# Nanobody variants against a Hyphomicrobiales dehydratase

Target, a dehydratase from Hyphomicrobiales: MSFFDDIVIGEPVEIGTHLFTAEEIVRFARAFDPQPFHLDAEAAKASLFGGLCASGWHTTAVFMKLNVAFMAATAARRAAEGLDEPQWGPSPGVRNIKWLRPVYAGDRITYRTTATAKRLSQRRHGWAVIDSHVDAETQDGKAALGFDASVFLRTA

Starting nanobody, numbered sequentially along the chain: EVQLVESGGGVVQPGRSLRLSCAASGFPIRAYFMHWVRQAPGKGLEWIGNILNARLIYYNPSLKSLVTISRDDSTNTLYLQMNSLRAEDTAIYYCARSPPVVIDDVEGLDYWGKGTLVTVSS

Modelled complex:
Amino acid sequence: MSFFDDIVIGEPVEIGTHLFTAEEIVRFARAFDPQPFHLDAEAAKASLFGGLCASGWHTTAVFMKLNVAFMAATAARRAAEGLDEPQWGPSPGVRNIKWLRPVYAGDRITYRTTATAKRLSQRRHGWAVIDSHVDAETQDGKAALGFDASVFLRTA
Amino acid sequence: EVQLVESGGGVVQPGRSLRLSCAASGFPIRAYFMHWVRQAPGKGLEWIGNILNARLIYYNPSLKSLVTISRDDSTNTLYLQMNSLRAEDTAIYYCARSPPVVIDDVEGLDYWGKGTLVTVSS
């Protein structure tokens, strides 16, 4: 069976967990989102957030880091078992990004993907489109991030 | 049976280099993220980094300039190259395997070797 056939619609797949350290949060923010409550613990305590927290863009970027690594490991395991490896194409985009809760220094965030649809492309023969929902939760099971994504997958 | 056996430890002088090996059996290392972790005397576990392949190698940022992780799929062996060794690099060094989720920390690694001791002393 192909990787396309093996995708189960509606089944959450855990891809990994990431520890957000204070040092990492500040490093990302210094480069990409240099707001005081992402840079300085004292300023963050005084803010509406109440503590040093990651940029929403940082928590979103970590999804991509984990997803790339997870798919590479999935491909490597499939190859070791004599199965076809997924060949991913471009993404036409992401939608509906929600930063539902601050991610604080010291939080461990677990990321999951759930395929919501799969279909063969009428316009790109030999390709499918996979629609997915991504969610991320704190160690306490509280939602921190959600968004929808689409990506092409080669089928032939 | 999954087994991981580290070797190459010993006493080395400060400023020298050392390469550790981890021989894996019972599974192909090419199919898993493989990790190096160390524990200095009286300290907790410190994650050094992991590798899946030549393009996916991740390091603890505090150690990134000091170490290189590599592997040889034909011998099923993981390597840790350490350069310019200092007394604070004295530790037991472990190799470990990830479960089928991505981990960049010591928590949740599913198989561990027994470790090899590195002592950096004059």
């Amino acid at each position: 069976m192909s990787f396309f056939d093996d995708i189960v619609i509606g089944e959450p797949v855990e891809i990994g967990t990431h520890l957000f350290t204070a040092e990492e949060i500040v490093r990302f923010a210094r480069a990409f989102d240099p707001q005081p409550f992402h840079l300085d613990a004292e300023a963050a305590k005084a803010s509406l957030f109440g503590g040093l927290c990651a940029s929403g863009w940082h928590t979103t970027a970590v999804f991509m880091k984990l997803n790339v690594a997870f798919m590479a490991a999935t491909a490597a395991r499939r190859a070791a078992e004599g199965l076809d490896e997924p060949q991913w194409g471009p993404s036409p985009g992401v939608r509906n990004i929600k930063w539902l809760r601050p991610v604080y220094a010291g939080d461990r965030i677990t990321y999951r993907t759930t395929a919501t649809a799969k279909r063969l492309s009428q316009r790109r023969h030999g390709w499918a489109v996979i629609d997915s929902h991504v969610d991320a939760e704190t160690q306490d099971g509280k939602a921190a991030l959600g968004f929808d994504a689409s990506v092409f997958l080669r089928t032939a | 049976e999954v087994q991981l056996v580290e070797s190459g430890g010993g006493v080395v002088q400060p400023g020298r280099s050392l390469r550790l090996s981890c021989a894996a059996s019972g599974f192909p290392i090419r199919a898993y993220f493989m990790h190096w972790v160390r524990q200095a005397p009286g300290k907790g576990l410190e994650w050094i980094g992991n590798i899946l392949n030549a393009r996916l190698i991740y390091y603890n940022p505090s150690l990134k300039s000091l170490v290189t992780i590599s592997r040889d799929d034909s011998t099923n062996t993981l390597y840790l190259q350490m350069n310019s060794l200092r007394a604070e690099d004295t530790a037991i060094y472990y190799c470990a395997r990830s479960p089928p989720v991505v981990i960049d920390d010591v928590e949740g690694l599913d198989y561990w070797g027994k470790g090899t001791l590195v002592t950096v002393s004059s």

All structures and binding outcomes here were computed, and none was measured.

## CDR1 and the target helix

Bottom line on step 1, binder phenylalanine 33 to tyrosine: far poorer predicted binding. In the parent sequence, the best design at any given step, this CDR1 ring lay against Ala69 and Ala73 of a target helix. The variant could not be placed reliably, but the alanines' methyl groups probably offered the added hydroxyl no partner.

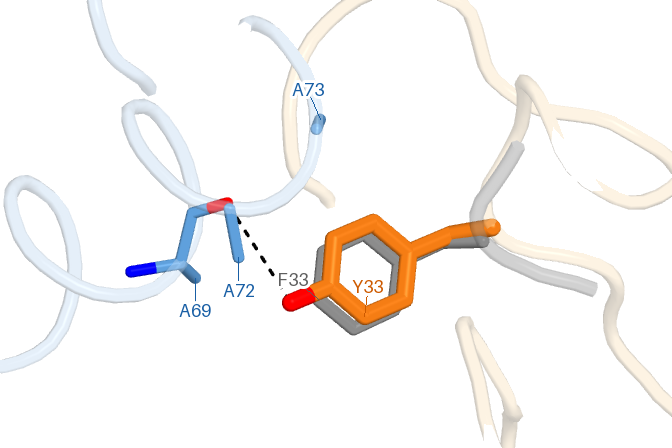
Phenylalanine 33 to tyrosine, with the old side chain gray, the new one orange, and target Ala69, Ala72 and Ala73 blue. Only one of the repeated predictions is pictured each time, with dashes for its possible hydrogen bonds; a bond that most other predictions lack is treated as absent in the text.

Step 2 combined phenylalanine 33 to isoleucine, tyrosine 58 to glutamine and valine 102 to tyrosine, and the modelled grip loosened sharply. Binder Tyr58 had touched target Lys65, while binder Val102 had hydrogen-bonded backbone to backbone with target Ile15 and Thr17 and nestled against Leu66, Ala69 and Phe70. Tyrosine may have overfilled that site, but no dependable pose emerged and no substitution could be singled out.

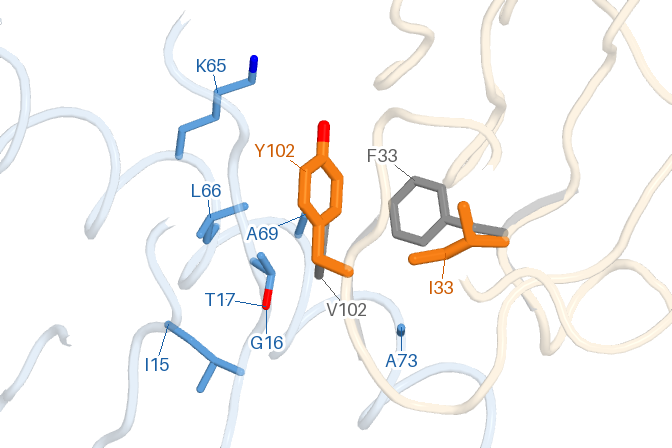
Valine 102 to tyrosine and phenylalanine 33 to isoleucine, overlaid on the parent pose near target Ile15, Thr17, Leu66 and Ala69.

## CDR3 at the strand edge, CDR2 on the helix

Per the model, valine 101 to proline in step 3 probably lowered affinity greatly. Binder Val101 had rested against target Glu14, next to the paired backbones. Proline lacks an amide hydrogen and restricts the chain, so it may have distorted CDR3, although the variant's placement was uncertain.

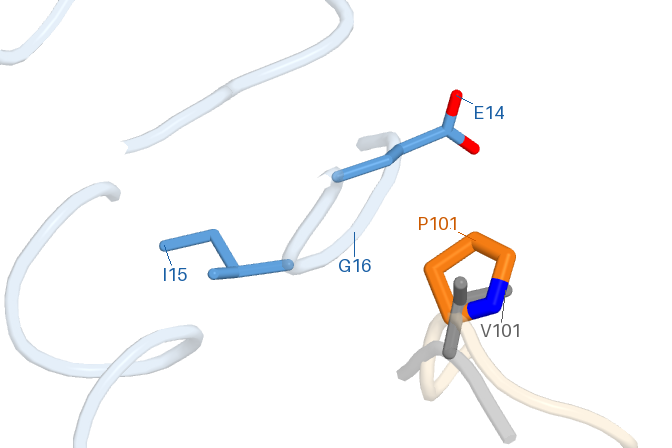
Valine 101 to proline beside target Glu14, Ile15 and Gly16.

With tyrosine 58 to tryptophan in step 4, predicted engagement of the target intensified. This CDR2 position kept its contact with target Lys65 and now reached Ala69, suggesting that the larger ring covered more of the helix's nonpolar surface. Trp58 entered the parent sequence.

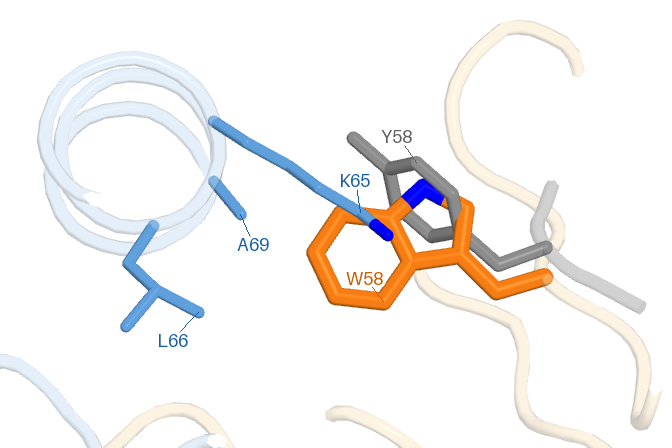
Tyrosine 58 to tryptophan beside target Lys65, Leu66 and Ala69.

Modeling suggested that, upon leucine 56 to phenylalanine, tryptophan 58 to tyrosine and valine 101 to proline in step 5, the binder lost much of its affinity. Binder Leu56 had only grazed target Ala69 and Ala72, whereas phenylalanine settled against Val68 and Ala72. However, binder Tyr58 lost target Lys65 and merely brushed Ala69, while the proline still met Glu14. Reduced packing at 58 or a constrained CDR3 could have outweighed the new contacts.

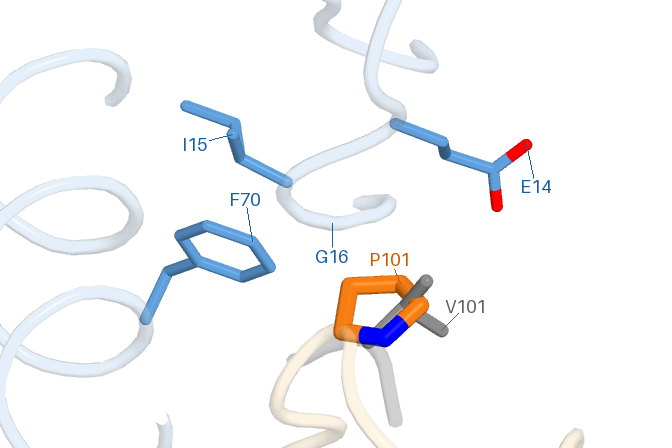
Valine 101 to proline with target Glu14, Ile15, Gly16 and Phe70.

## The helix alanines and Arg77

The bottom line on step 6, phenylalanine 33 to aspartate, was much poorer computed binding, with no trustworthy pose. A short, charged group replaced the ring covering target Ala69 and Ala73. Together with the tyrosine result, this suggested that the patch tolerated polar groups badly.

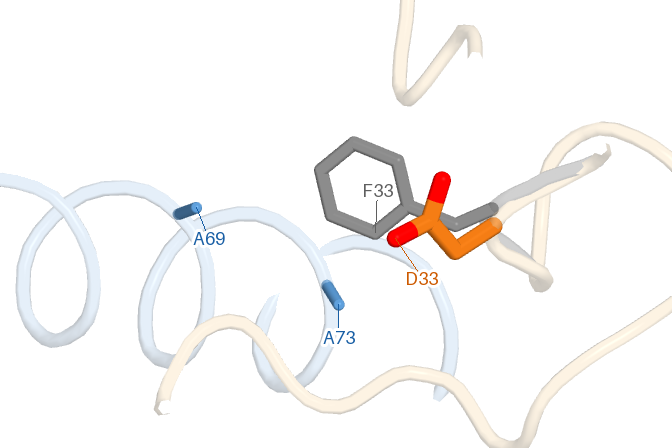
Phenylalanine 33 to aspartate, overlaid on the parent pose near target Ala69 and Ala73.

In step 7, with tyrosine 32 to arginine, leucine 52 to lysine and valine 101 to isoleucine, the predicted grip slackened severely. Binder Tyr32 had leaned on target Arg77, Leu52 on target Ala72 and Ala73, and Val101 on target Glu14. Repulsion from Arg77 and a charge over the alanines were both plausible costs, but neither was tested alone and the complex was poorly defined.

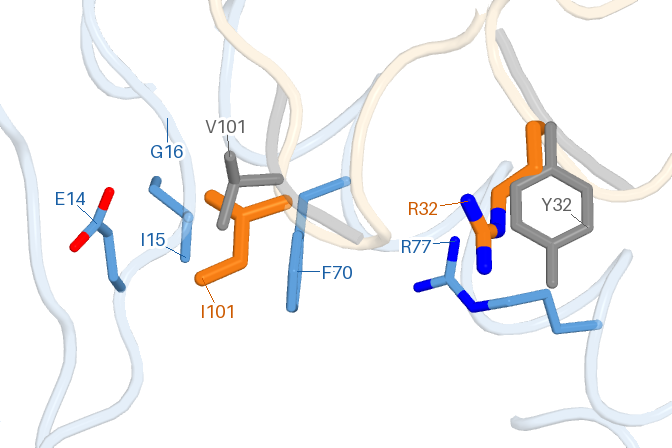
Valine 101 to isoleucine and tyrosine 32 to arginine, overlaid on the parent pose near target Glu14, Phe70 and Arg77.

## CDR3 and its neighbouring loops

Step 8 applied valine 101 to proline alone to the Trp58 parent sequence, and per the model it probably cut affinity steeply. Proline preserved the contact with target Glu14, but binder Glu107 came away from target Arg108. The effect therefore seemed to travel along the loop.

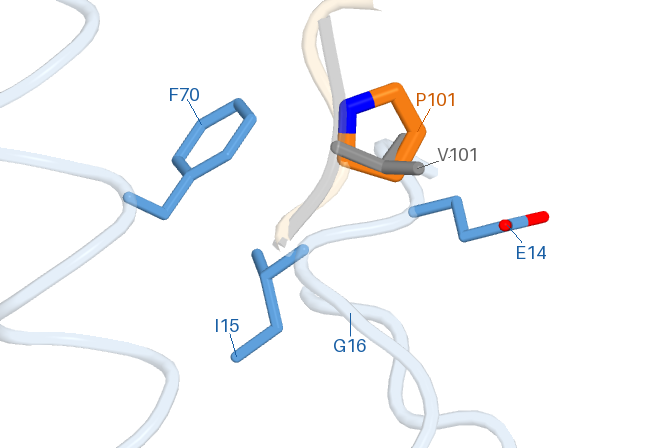
Valine 101 to proline near target Glu14, Ile15, Gly16 and Phe70.

After proline 100 to valine in step 9, modelled engagement waned drastically. Binder Pro100 had only skimmed target Phe70 and Arg77, and the variant had no credible pose, so the contacts did not explain the loss.

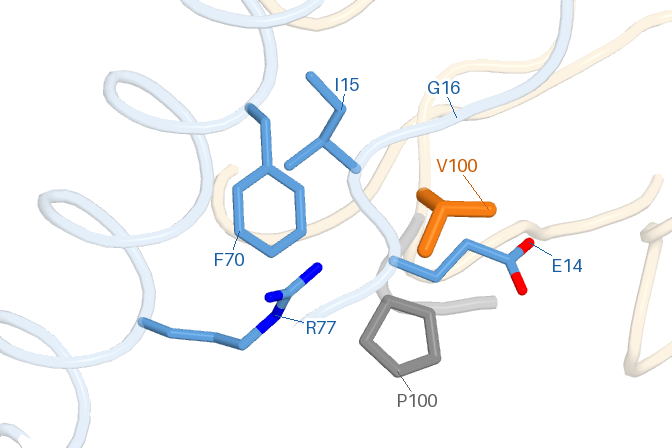
Proline 100 to valine near target Glu14, Ile15, Phe70 and Arg77.

Modeling of step 10, glutamate 107 to aspartate, suggested that the binder lost a great deal of affinity. Binder Glu107 had lain against target Arg108. Aspartate kept the charge but was one methylene shorter, so reach may have mattered, though no reliable structure supported this.

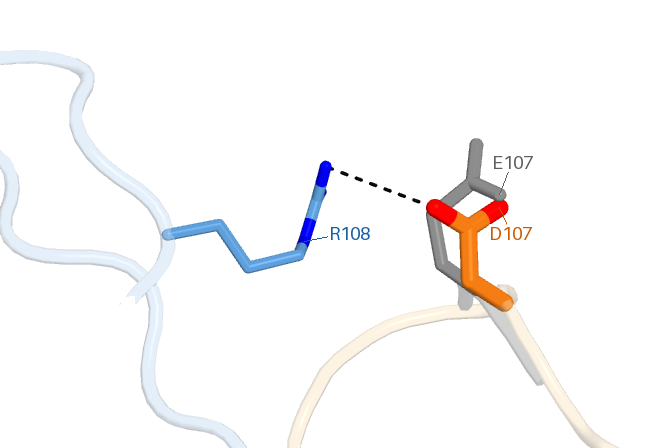
Glutamate 107 to aspartate beside target Arg108.

Bottom line on step 11, tyrosine 32 to serine, phenylalanine 33 to tyrosine and leucine 56 to phenylalanine: far weaker predicted binding, without a settled pose. Serine removed the ring against target Arg77, and position 56 grew bulkier near target Ala69 and Ala72. The hydroxyl at 33, costly alone in step 1, may have been enough to explain the result.

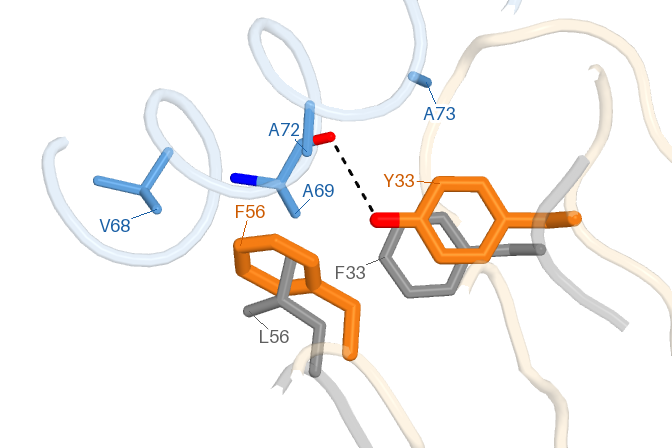
Phenylalanine 33 to tyrosine and leucine 56 to phenylalanine near target Val68, Ala69, Ala72 and Ala73.

With aspartate 104 to glycine in step 12, the computed grip loosened greatly, and the binder's position became uncertain. Glycine removed the side chain that had hydrogen-bonded to target His18 and probably made the loop more flexible. The parent sequence still differed from the start only by Trp58.

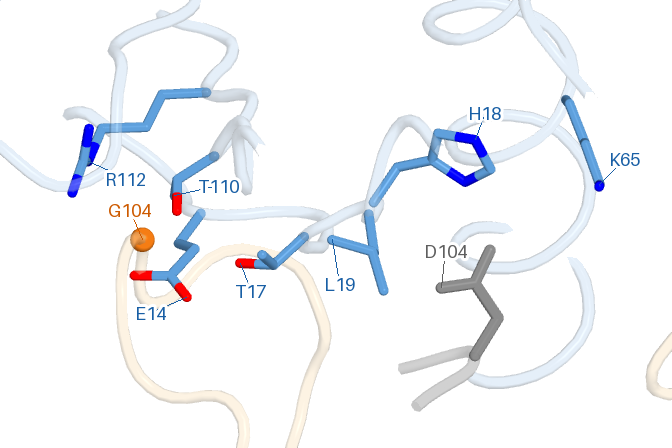
Aspartate 104 to glycine, overlaid on the parent pose near target Thr17, His18 and Leu19.

## The target strand from Glu14 to Leu19

Per the model, step 13, which joined proline 100 to lysine, valine 102 to aspartate and aspartate 104 to glycine, probably boosted affinity. Where proline had hardly met the target, Lys100 lay against target Glu14 and Ile15 and formed a salt bridge with Glu14. Binder Asp102 gave up valine's nonpolar site and hydrogen-bonded to the backbone of target Thr17. Binder Gly104 lost the bond to target His18 and just grazed Leu19.

The loop appeared to have slipped by one residue. Binder Val101 left target Glu14 and took over the former role of Val102, pairing with target Ile15 and Thr17 and contacting Leu66, Ala69 and Phe70. Elsewhere, binder Ala31 gained contact with target Ala76 and a backbone hydrogen bond to Arg77, binder Leu56 settled onto target Ala69, and binder Glu107 lost its packing against target Arg108. All three substitutions were carried forward, with none creditable alone, although Gly104 by itself had fared badly.

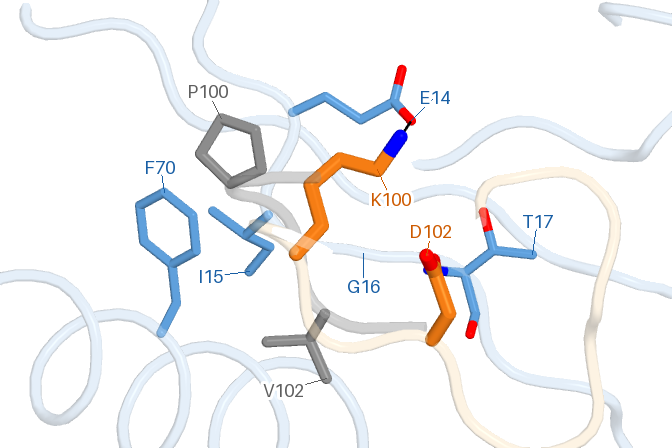
Valine 102 to aspartate and proline 100 to lysine near target Glu14, Ile15 and Thr17, with the earlier binder overlaid on the variant's pose.

Step 14 brought proline 28 to isoleucine, valine 101 to methionine and isoleucine 103 to lysine, and predicted engagement fell away sharply. Binder Pro28 had scarcely reached target Ala80, but binder Ile103 had paired its backbone with target Thr17 and Leu19 and rested against His18 and Leu66. Replacing the strand-favoring, beta-branched residues at both 101 and 103 may have undone the pairing, though the pose was too uncertain to tell.

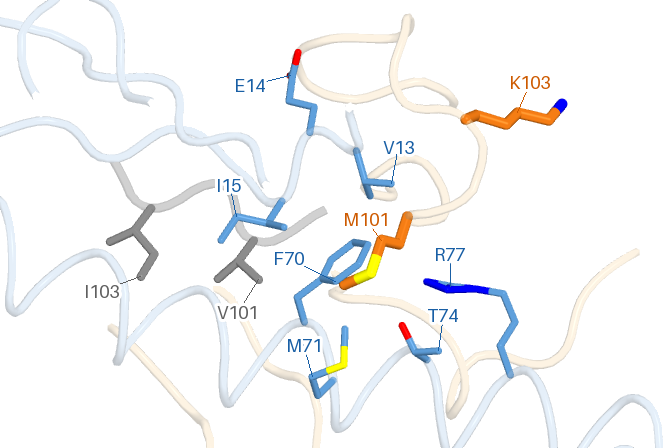
Valine 101 to methionine and isoleucine 103 to lysine, overlaid on the parent pose with target Glu14, Ile15, Phe70 and Met71.

Modeling suggested that, upon isoleucine 103 to phenylalanine in step 15, the binder lost affinity heavily and had no clear placement. Hydrophobicity alone did not seem sufficient beside target His18 and Leu66. The ring may have been too bulky, or less suited to a strand.

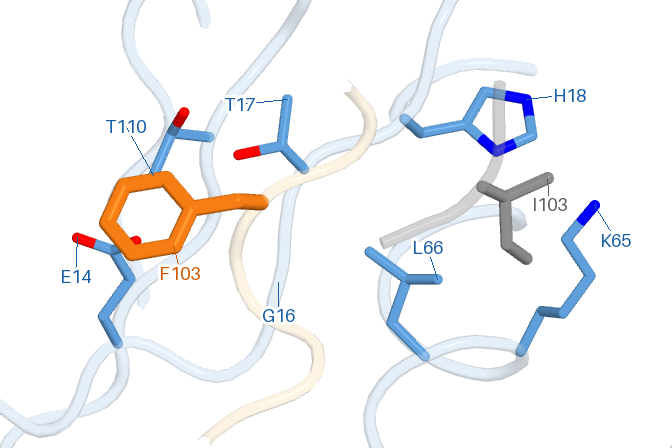
Isoleucine 103 to phenylalanine, overlaid on the parent pose near target Thr17, His18 and Leu66.

## Around target Val68 and Arg108

Bottom line on step 16, leucine 56 to phenylalanine alone: improved predicted binding. Leucine had contacted target Ala69, and the ring added Val68 and Ala72, presumably burying more nonpolar surface. Companion substitutions may have masked this benefit in steps 5 and 11, although the parent sequence also differed then. Phe56 was kept.

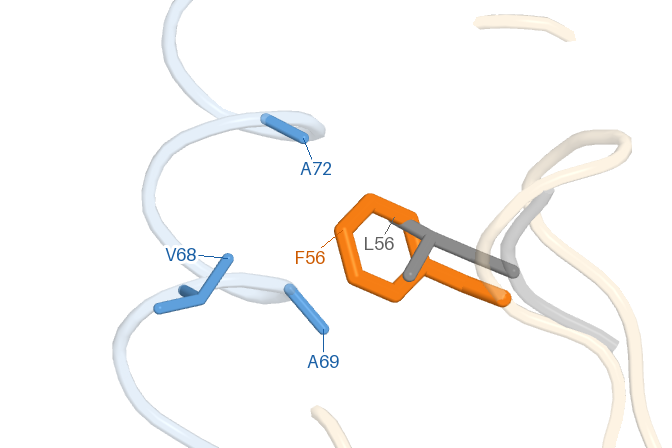
Leucine 56 to phenylalanine beside target Val68, Ala69 and Ala72.

With aspartate 105 to glycine in step 17, the modelled grip loosened. Binder Asp105 had touched target Thr17 and formed a salt bridge with Arg108, which glycine only brushed. A new backbone hydrogen bond from binder Gly104 to that arginine apparently did not compensate, and Asp105 stayed.

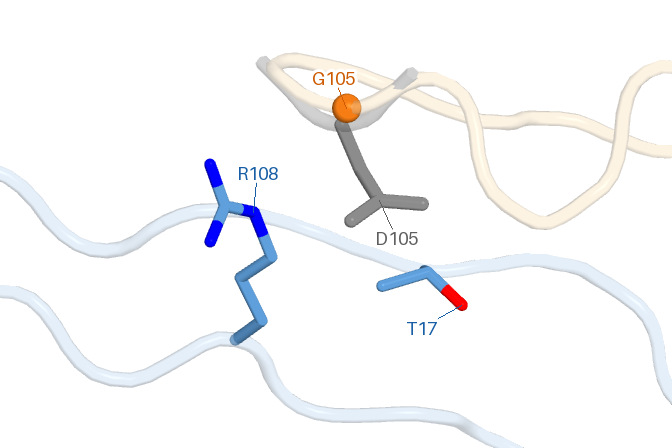
Aspartate 105 to glycine beside target Thr17 and Arg108.

## The whole interface

The best design came from step 16 and carried Phe56, Trp58, Lys100, Asp102 and Gly104. It was predicted to bind far better than the start, with a confidently modelled interface.

Its sequence: EVQLVESGGGVVQPGRSLRLSCAASGFPIRAYFMHWVRQAPGKGLEWIGNILNARFIWYNPSLKSLVTISRDDSTNTLYLQMNSLRAEDTAIYYCARSPKVDIGDVEGLDYWGKGTLVTVSS

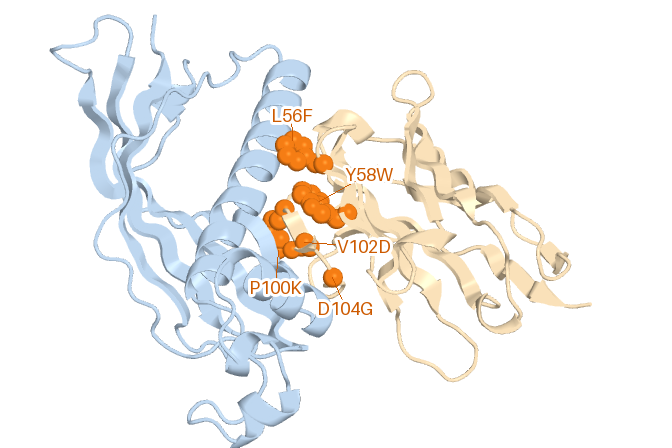
The final complex, with the target pale blue, the binder pale orange and side chains that differ from the start as orange spheres.

Over the target helix from Lys65 to Ala73, the predictions favored broad nonpolar cover from binder Phe33, Leu52, Phe56 and Trp58, with Tyr32 and the backbones of Ala31 and Pro99 meeting target Arg77. Along the target strand, they favored backbone pairing through beta-branched hydrophobic residues, binder Val101 and Ile103. Complementary charges flanked this pairing: binder Lys100 against target Glu14, and binder Asp105 and Glu107 against target Arg108.

The predictions argued against polar groups at binder position 33, an aromatic ring at 103 and removing the acid at 105. In the earlier loop alignment, they also disfavored proline at 101 and a shorter acid at 107. They supported Lys100, Asp102 and Gly104 as a set, so CDR3 substitutions were best judged together, by how the whole loop lined up with the target strand.